Substitutions in a nanobody against a bacterial dimethyladenosine transferase

The target was a bacterial protein annotated as a dimethyladenosine transferase, or possibly one domain of it.

Target sequence: MSHHQVSRSIVIEAPAEQIFDVLASPRRHPLFDGSGSVRGVVAGPERLSLGATFGMEMRMGLPYRMTNRVVEFEDGRLITWRHMGAHRWRWELEPRSDGTTLVTETFDYSYSGTLLYQLVGAPARNARAIEQTLPRLKRLVEEGTADPEG

Its site combined a helical stretch carrying L116, Y117, L119, V120 and R125, strands carrying Y64, M66, H83 and W89, and loops around D33, M60 and M84. The binder was a nanobody, numbered here sequentially along its chain rather than by an antibody scheme.

Starting nanobody: QVQLQESGGGLVQAGGSLRLSCTASGRTFLIKGMGWFRQAPGKDREFVAAIALSSGRTDNAGSVKGRFTISRDNAKNTVYLQMNSLKPEDTAVYYCAAVVRFPGPDGGYGEYWGQGTQVTVSS

Modelled complex:
């Protein structure tokens, strides 16, 4: 079975710990979500850990909720969660020698249903969502560092 | 929410044919594709066939190519799996699956599964 995933990367001018704290904070997710669909957090811990669940308020003509579960977690380096189905959203952080961090977001659909996802165009659509999300995360982290209020 | 109901399974002799049906209900406008998967005892669930509902494009697993055909009736929210030249190794629980897309630009996709229908092919 072929491994199927879509990834994009961006360099963020911040330490990996700082970026990871944003990713591990569900209440911060709407601030960098590139989709426009995430409205807020309805449940979950202040900071994520392996096995944590968190709920997101979404909009699809009408409001609805999605529950996410953290399925991979390595503090400061790796966090993965899933919604429904077997596919996963993965974040990987690689510190660089110049003090910046390479951040990679991956939509991983290598599980059951792979060919159905491909046939309906999900990979291309999710690639565009990642391309919108990464610059927003960069801006959020870097502007918070340069001009911290509160 | 989407519900899937399979039908048409049963016992059939090797070389015979069956047609499975899967009817979707609920928020069916969300469905972008439907397909069939199967699981034999002690084995992993495997892909059988899929169809994109808008375009009608299909894909089949190599093990069933030329023997199984997936088709759709969008007016009835139903997909069919025509299974010909059945072999004992086709014996499995057959599951209907649907991939749905939630509104929004982020590609919020999910999947729904039926409860499965048993197909048993005797030699």
């Amino acid at each position: 079975m072929s491994h199927h995933q879509v990834s994009r990367s961006i360099v963020i001018e911040a330490p990996a710990e700082q970026i990871f704290d944003v990713l591990a904070s569900p209440r911060r997710h709407p601030l960098f979500d590139g989709s426009g669909s995430v409205r807020g957090v309805v449940a979950g811990p202040e900071r994520l850990s392996l096995g944590a669940t968190f709920g997101m308020e979404m909009r699809m003509g009408l409001p609805y909720r999605m529950t996410n579960r953290v399925v991979e977690f390595e503090d400061g380096r790796l966090i993965t969660w899933r919604h429904m189905g077997a596919h996963r959203w993965r974040w990987e952080l690689e510190p660089r020698s110049d003090g910046t961090t390479l951040v990679t977001e991956t939509f991983d659909y290598s599980y059951s249903g792979t060919l159905l996802y491909q046939l309906v165009g999900a990979p291309a659509r999710n690639a565009r969502a990642i391309e919108q999300t990464l610059p927003r995360l960069k801006r959020l982290v870097e502007e918070g560092t340069a001009d911290p209020e509160g | 929410q989407v519900q899937l109901q399979e039908s048409g399974g049963g016992l059939v002799q090797a070389g015979g044919s069956l047609r499975l049906s899967c009817t979707a209900s609920g928020r069916t406008f969300l469905i972008k594709g439907m397909g069939w998967f199967r699981q034999a005892p002690g084995k992993d669930r495997e892909f059988v066939a899929a169809i994109a509902l808008s375009s009608g494009r299909t894909d089949n697993a190599g093990s069933v190519k030329g023997r199984f055909t997936i088709s759709r009736d969008n007016a009835k929210n139903t997909v069919y799996l025509q299974m010909n030249s059945l072999k004992p190794e086709d014996t499995a629980v057959y599951y209907c699956a649907a991939v749905v897309r939630f509104p929004g630009p982020d590609g919020g996709y999910g999947e729904y599964w039926g409860q499965g229908t048993q197909v048993t092919v005797s030699s």

All structures and outcomes below were computed rather than measured, and real binding may differ. Each step altered the template, meaning the best design up to that point.

The first step was P105→G in the binder's CDR3. The proline had no contacts to assign, because the starting design could not be placed reliably on the target. The substitution brought a predicted gain and became the template. G105 only grazed target S35 and S37, which explains little; in this sequence, extra flexibility may have helped the loop settle.

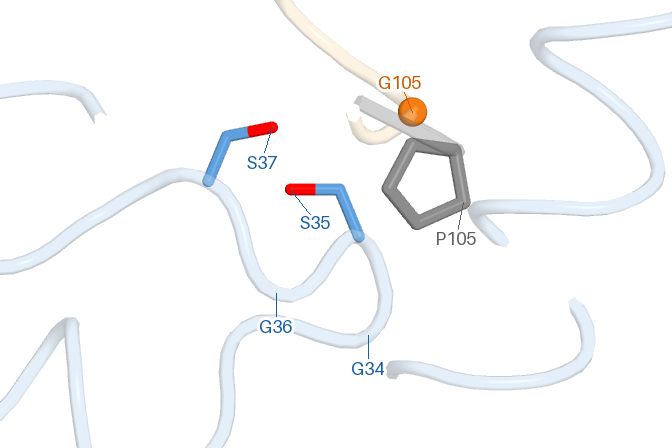
P105→G near target G34, S35, G36 and S37, with the old side chain gray, the new residue orange and the target blue. Throughout, dashed lines are the polar contacts of just the one model drawn; only those that persist from model to model count as bonds in the text.

Next came F102→M in CDR3, where the phenylalanine lay against target Y64, M66 and M84. This variant ranked lower and was dropped. Methionine still met Y64 and M84 but lost M66, suggesting that a broad, rigid ring covered the patch better than a flexible chain.

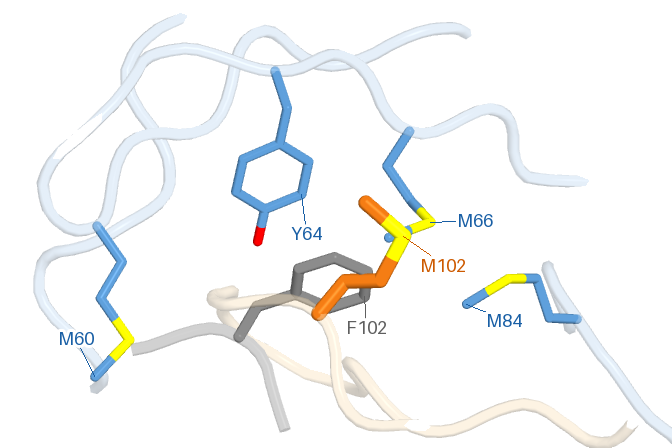
F102→M among target M60, Y64, M66 and M84.

R101→I replaced a CDR3 arginine that rested on target R125, bringing two positive charges close together. The predicted loss was large, and the template kept R101. No dependable pose remained. The arginine's long reach, or its role in shaping the loop, probably outweighed any repulsion.

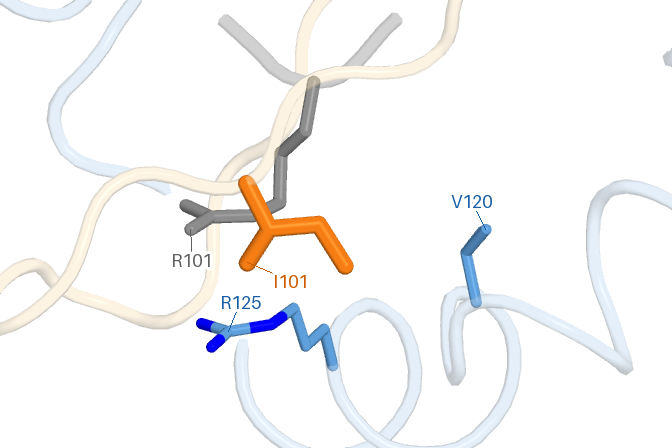
R101→I beside target V120 and R125.

G107→S added a small polar side chain where CDR3 skimmed target M66, H83, W89 and N126. The ranking was essentially unchanged, so glycine stayed. Serine leaned on target W89, binder F29 reached target M60, and binder Y109 hydrogen-bonded to target R125, while binder D106 left target A129. These changes may have cancelled out.

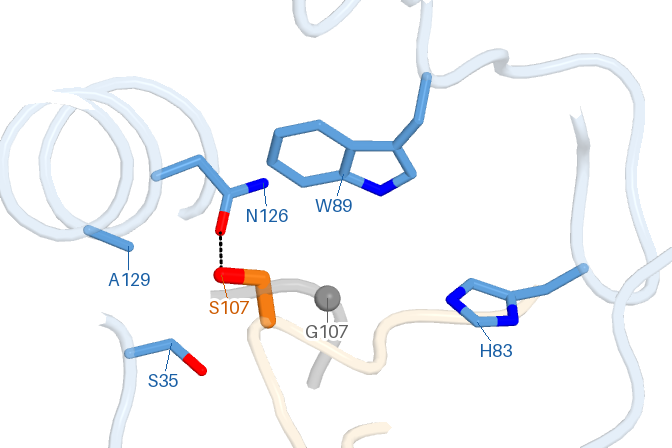
G107→S with target S35, H83, W89, N126 and A129.

D106→N removed a negative charge from CDR3. The aspartate sat near the target's acidic D33 and E105, touched W89 and A129, and hydrogen-bonded to T133. The change was expected to hurt and was not kept. Asparagine made only faint contact with target D33, W89 and T133, so the lost packing and hydrogen bond apparently mattered more than relief from like charges.

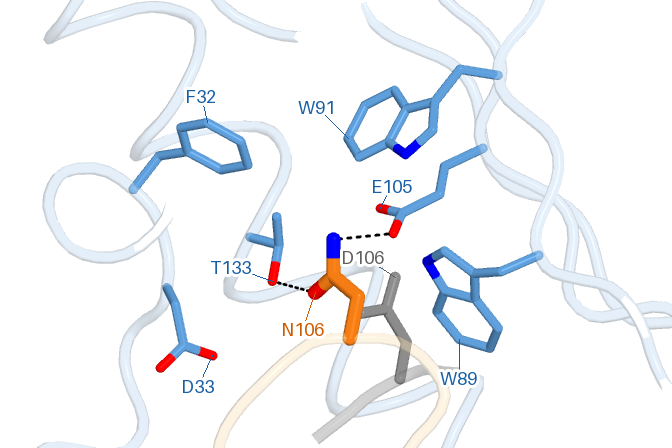
D106→N near target D33, W89, E105 and T133, with the old binder laid onto the new pose.

G110→A changed a CDR3 glycine that brushed target M84 and Y117. It was predicted to stabilize the complex and was carried forward. The new methyl group settled against M84. Elsewhere, binder D106 gained hydrogen bonds to target W81 and W89 and moved away from D33 and A129. Alanine plausibly filled a small gap while stiffening the loop.

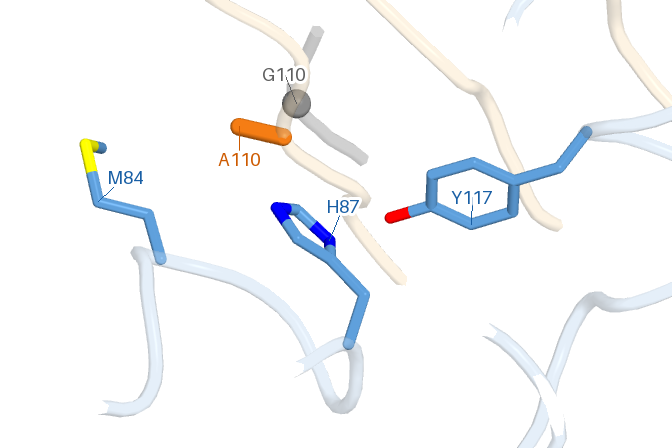
G110→A beside target M84, H87 and Y117.

In CDR2, A50→T enlarged a residue in light contact with target L116 and L119. The design ranked far lower and was discarded. Both T50 and the binder's framework F37 now pressed on L116, but binder D106 lost its backbone hydrogen bond to target W89. A branched, partly polar side chain beside the helix may have disturbed the fit farther away.

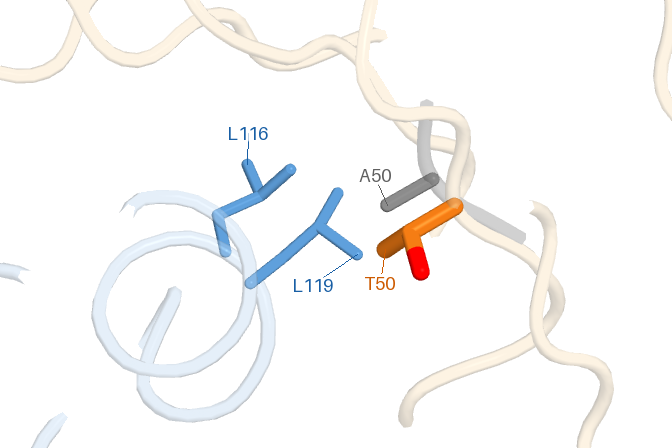
A50→T facing target L116 and L119.

F102→V returned to the binder ring that covered target Y64, M66 and M84. A large predicted loss followed, and phenylalanine was retained. The complex could no longer be modelled with confidence. Taken with the methionine result, this suggested that hydrophobicity alone was insufficient, and that the patch called for reach and a flat surface.

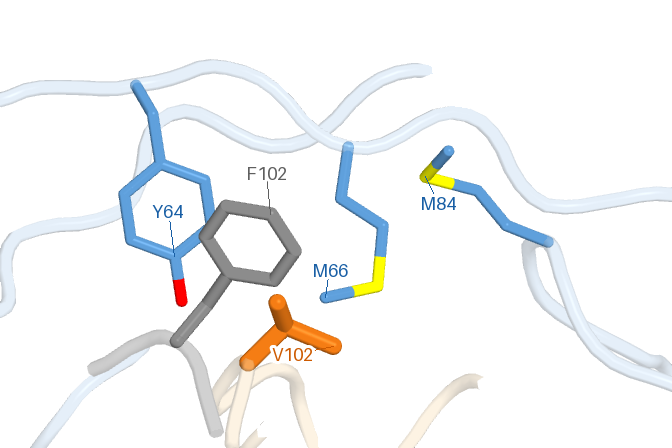
F102→V against target Y64, M66 and M84.

G108→N placed an amide where CDR3 had only glancing contact with target M66 and H83. The variant ranked higher and became the template. Asparagine packed against both, perhaps filling spare room. Binder D106 also changed partners, trading target W81 and W89 for contact with A129, a hydrogen bond to T133 and a backbone-to-backbone hydrogen bond with D33.

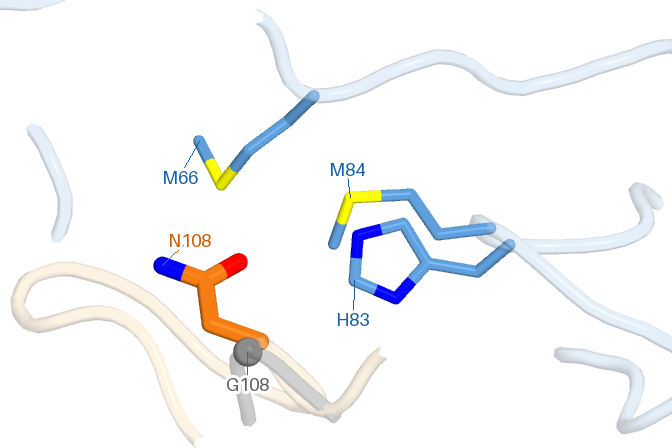
G108→N next to target M66, H83 and M84.

The next step combined R57→V + G105→P + N108→G. In CDR2, R57 lay on target L119; in CDR3, G105 shared a backbone hydrogen bond with target G34, and N108 touched target M66 and H83. Together they gave a predicted gain, and all three entered the template. V57 kept the L119 contact, P105 fitted against target D33, M56 and M66, and G108 made only slight contacts. Binder G104 gained a backbone hydrogen bond to target S35, while binder D106 rearranged its bond to target D33, drew near that residue's charge, and left A129 and T133. No single substitution can take the credit. Two earlier gains were reversed within this one, so the preferred residues at 105 and 108 probably depended on the surrounding sequence.

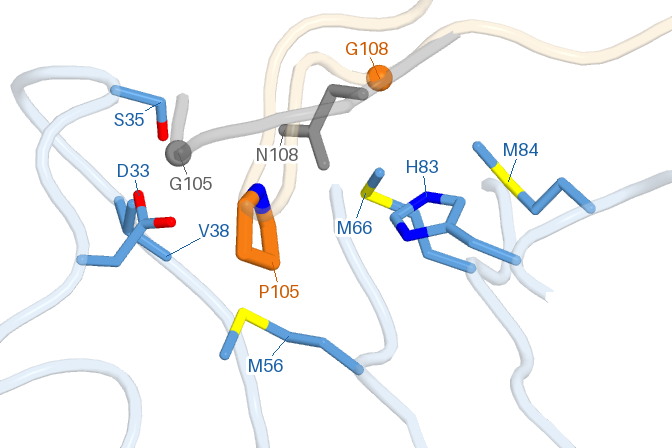
G105→P + N108→G among target D33, S35, M56, M66, H83 and M84.

L53→W altered a CDR2 leucine with no consistent target contact. It was expected to hurt badly and was rejected. The nanobody lost its well-defined placement. Direct contacts do not explain this, though the bulky indole may have crowded the binder's own loops.

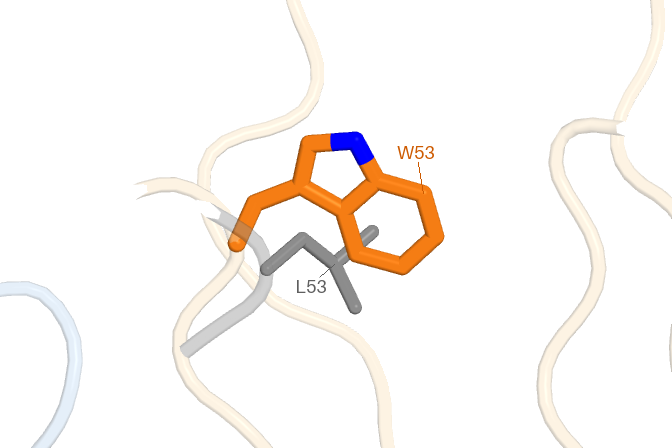
L53→W, with no target residue close enough to be drawn.

D59→I + Y109→D + E111→K changed CDR2 and CDR3 together. D59 scarcely reached target L119. Y109 lay against target Y117, A122, R125 and N126, with a backbone hydrogen bond to H87. E111 paired its backbone with that of target M84, touched G85, A86 and Y117, and hydrogen-bonded to S112, Y117 and the A86 backbone. The combination ranked far lower, leaving the template unchanged. No reliable pose emerged. Removing the ring and reversing the glutamate's charge were both plausible causes, but this step could not separate the three substitutions.

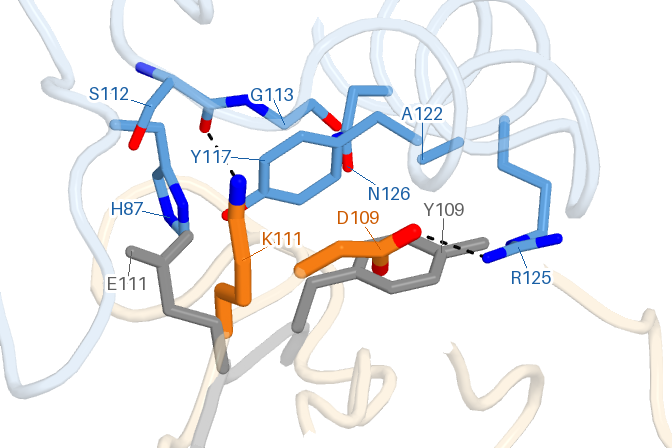
Y109→D + E111→K with target H87, S112, Y117, A122, R125 and N126.

In CDR1, G33→L put a large side chain where glycine just reached target L116 and V120. This was predicted to destabilize the complex greatly, and glycine remained. Leucine met target L119 and V120, but the pose shifted. Binder V99 and Y109 gained contact with V120 as binder K32 lost it, binder F102 reached target M66, and binder R27 let go of target L62 and P63. There was probably too little room for leucine in the original arrangement.

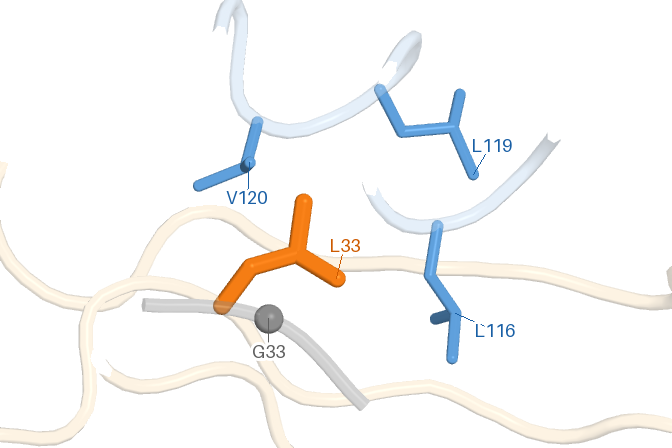
G33→L facing target L116, L119 and V120.

Y109→E changed only the CDR3 tyrosine, which nestled among target Y117, A122, R125 and N126 and bonded through its backbone to H87. The result was a large predicted loss, and the substitution was set aside. The binder had no trustworthy placement. Any attraction between glutamate and target R125 seemingly could not replace the ring's packing, consistent with the earlier design carrying aspartate here.

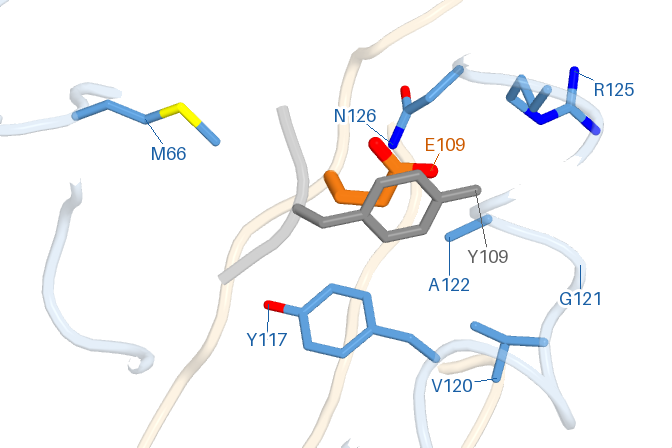
Y109→E among target Y117, V120, A122, R125 and N126.

A52→V enlarged a CDR2 alanine already resting on target L119. It ranked far lower and was not adopted. Valine kept that contact, and binder D59, F102 and D106 gained contacts with target L119, M66 and H29, respectively. However, binder R27 and F29 came off target L62 and M60, and binder P103 lost its backbone hydrogen bond to target Y64. Extra bulk at the helix may have levered the nanobody away from the other side of the site.

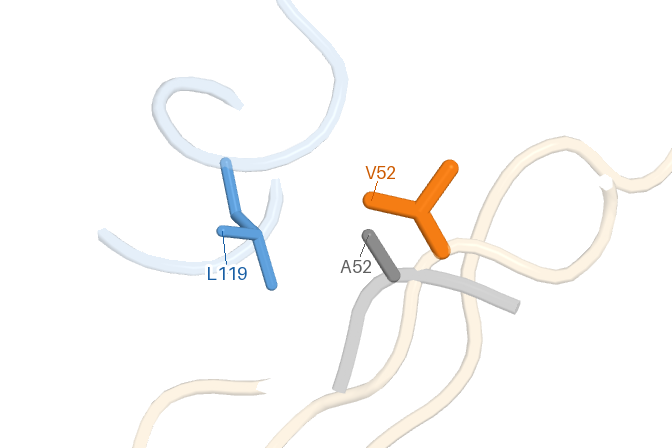
A52→V beside target L119.

The best design overall was the template produced by R57→V + G105→P + N108→G. It ranked far higher than the start and had a confidently predicted interface, yet after the reversals it differed only by R57→V + G110→A.

Final nanobody: QVQLQESGGGLVQAGGSLRLSCTASGRTFLIKGMGWFRQAPGKDREFVAAIALSSGVTDNAGSVKGRFTISRDNAKNTVYLQMNSLKPEDTAVYYCAAVVRFPGPDGGYAEYWGQGTQVTVSS

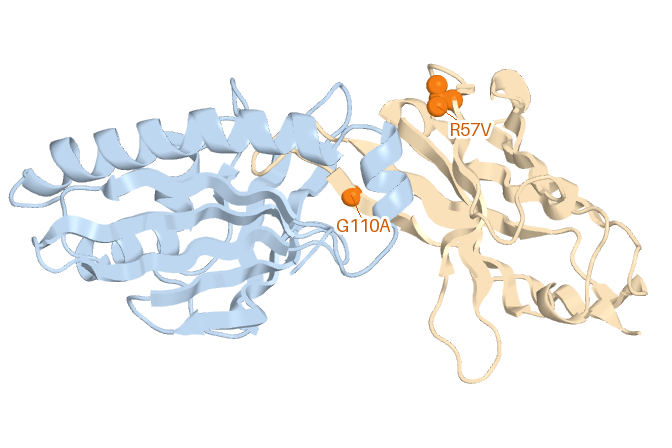
The whole final complex, with the target pale blue, the binder pale orange and the side chains that differ from the start as orange spheres.

Against this target, the predictions favored an interface carried mainly by the binder's CDR3. They preferred aromatic rings at 102, against target Y64 and M84, and at 109, against the helical stretch from Y117 to N126. They also preferred binder R101 and D106 despite nearby like charges, and alanine over glycine at 110, against target M84. Binder E111 supplied a network of hydrogen bonds, though it was never changed alone. Proline at 105 and glycine at 108 were favored in combination with valine at 57, which lay on target L119.

Where the binder faced target L116, L119 and V120, the predictions favored small residues: glycine at 33 and alanine at 50 and 52. They argued against adding bulk at those positions or at 53, trading away either aromatic ring, or removing a charge merely because a like charge was near. A new local contact was a poor guide unless the rest of the modelled interface could accommodate it.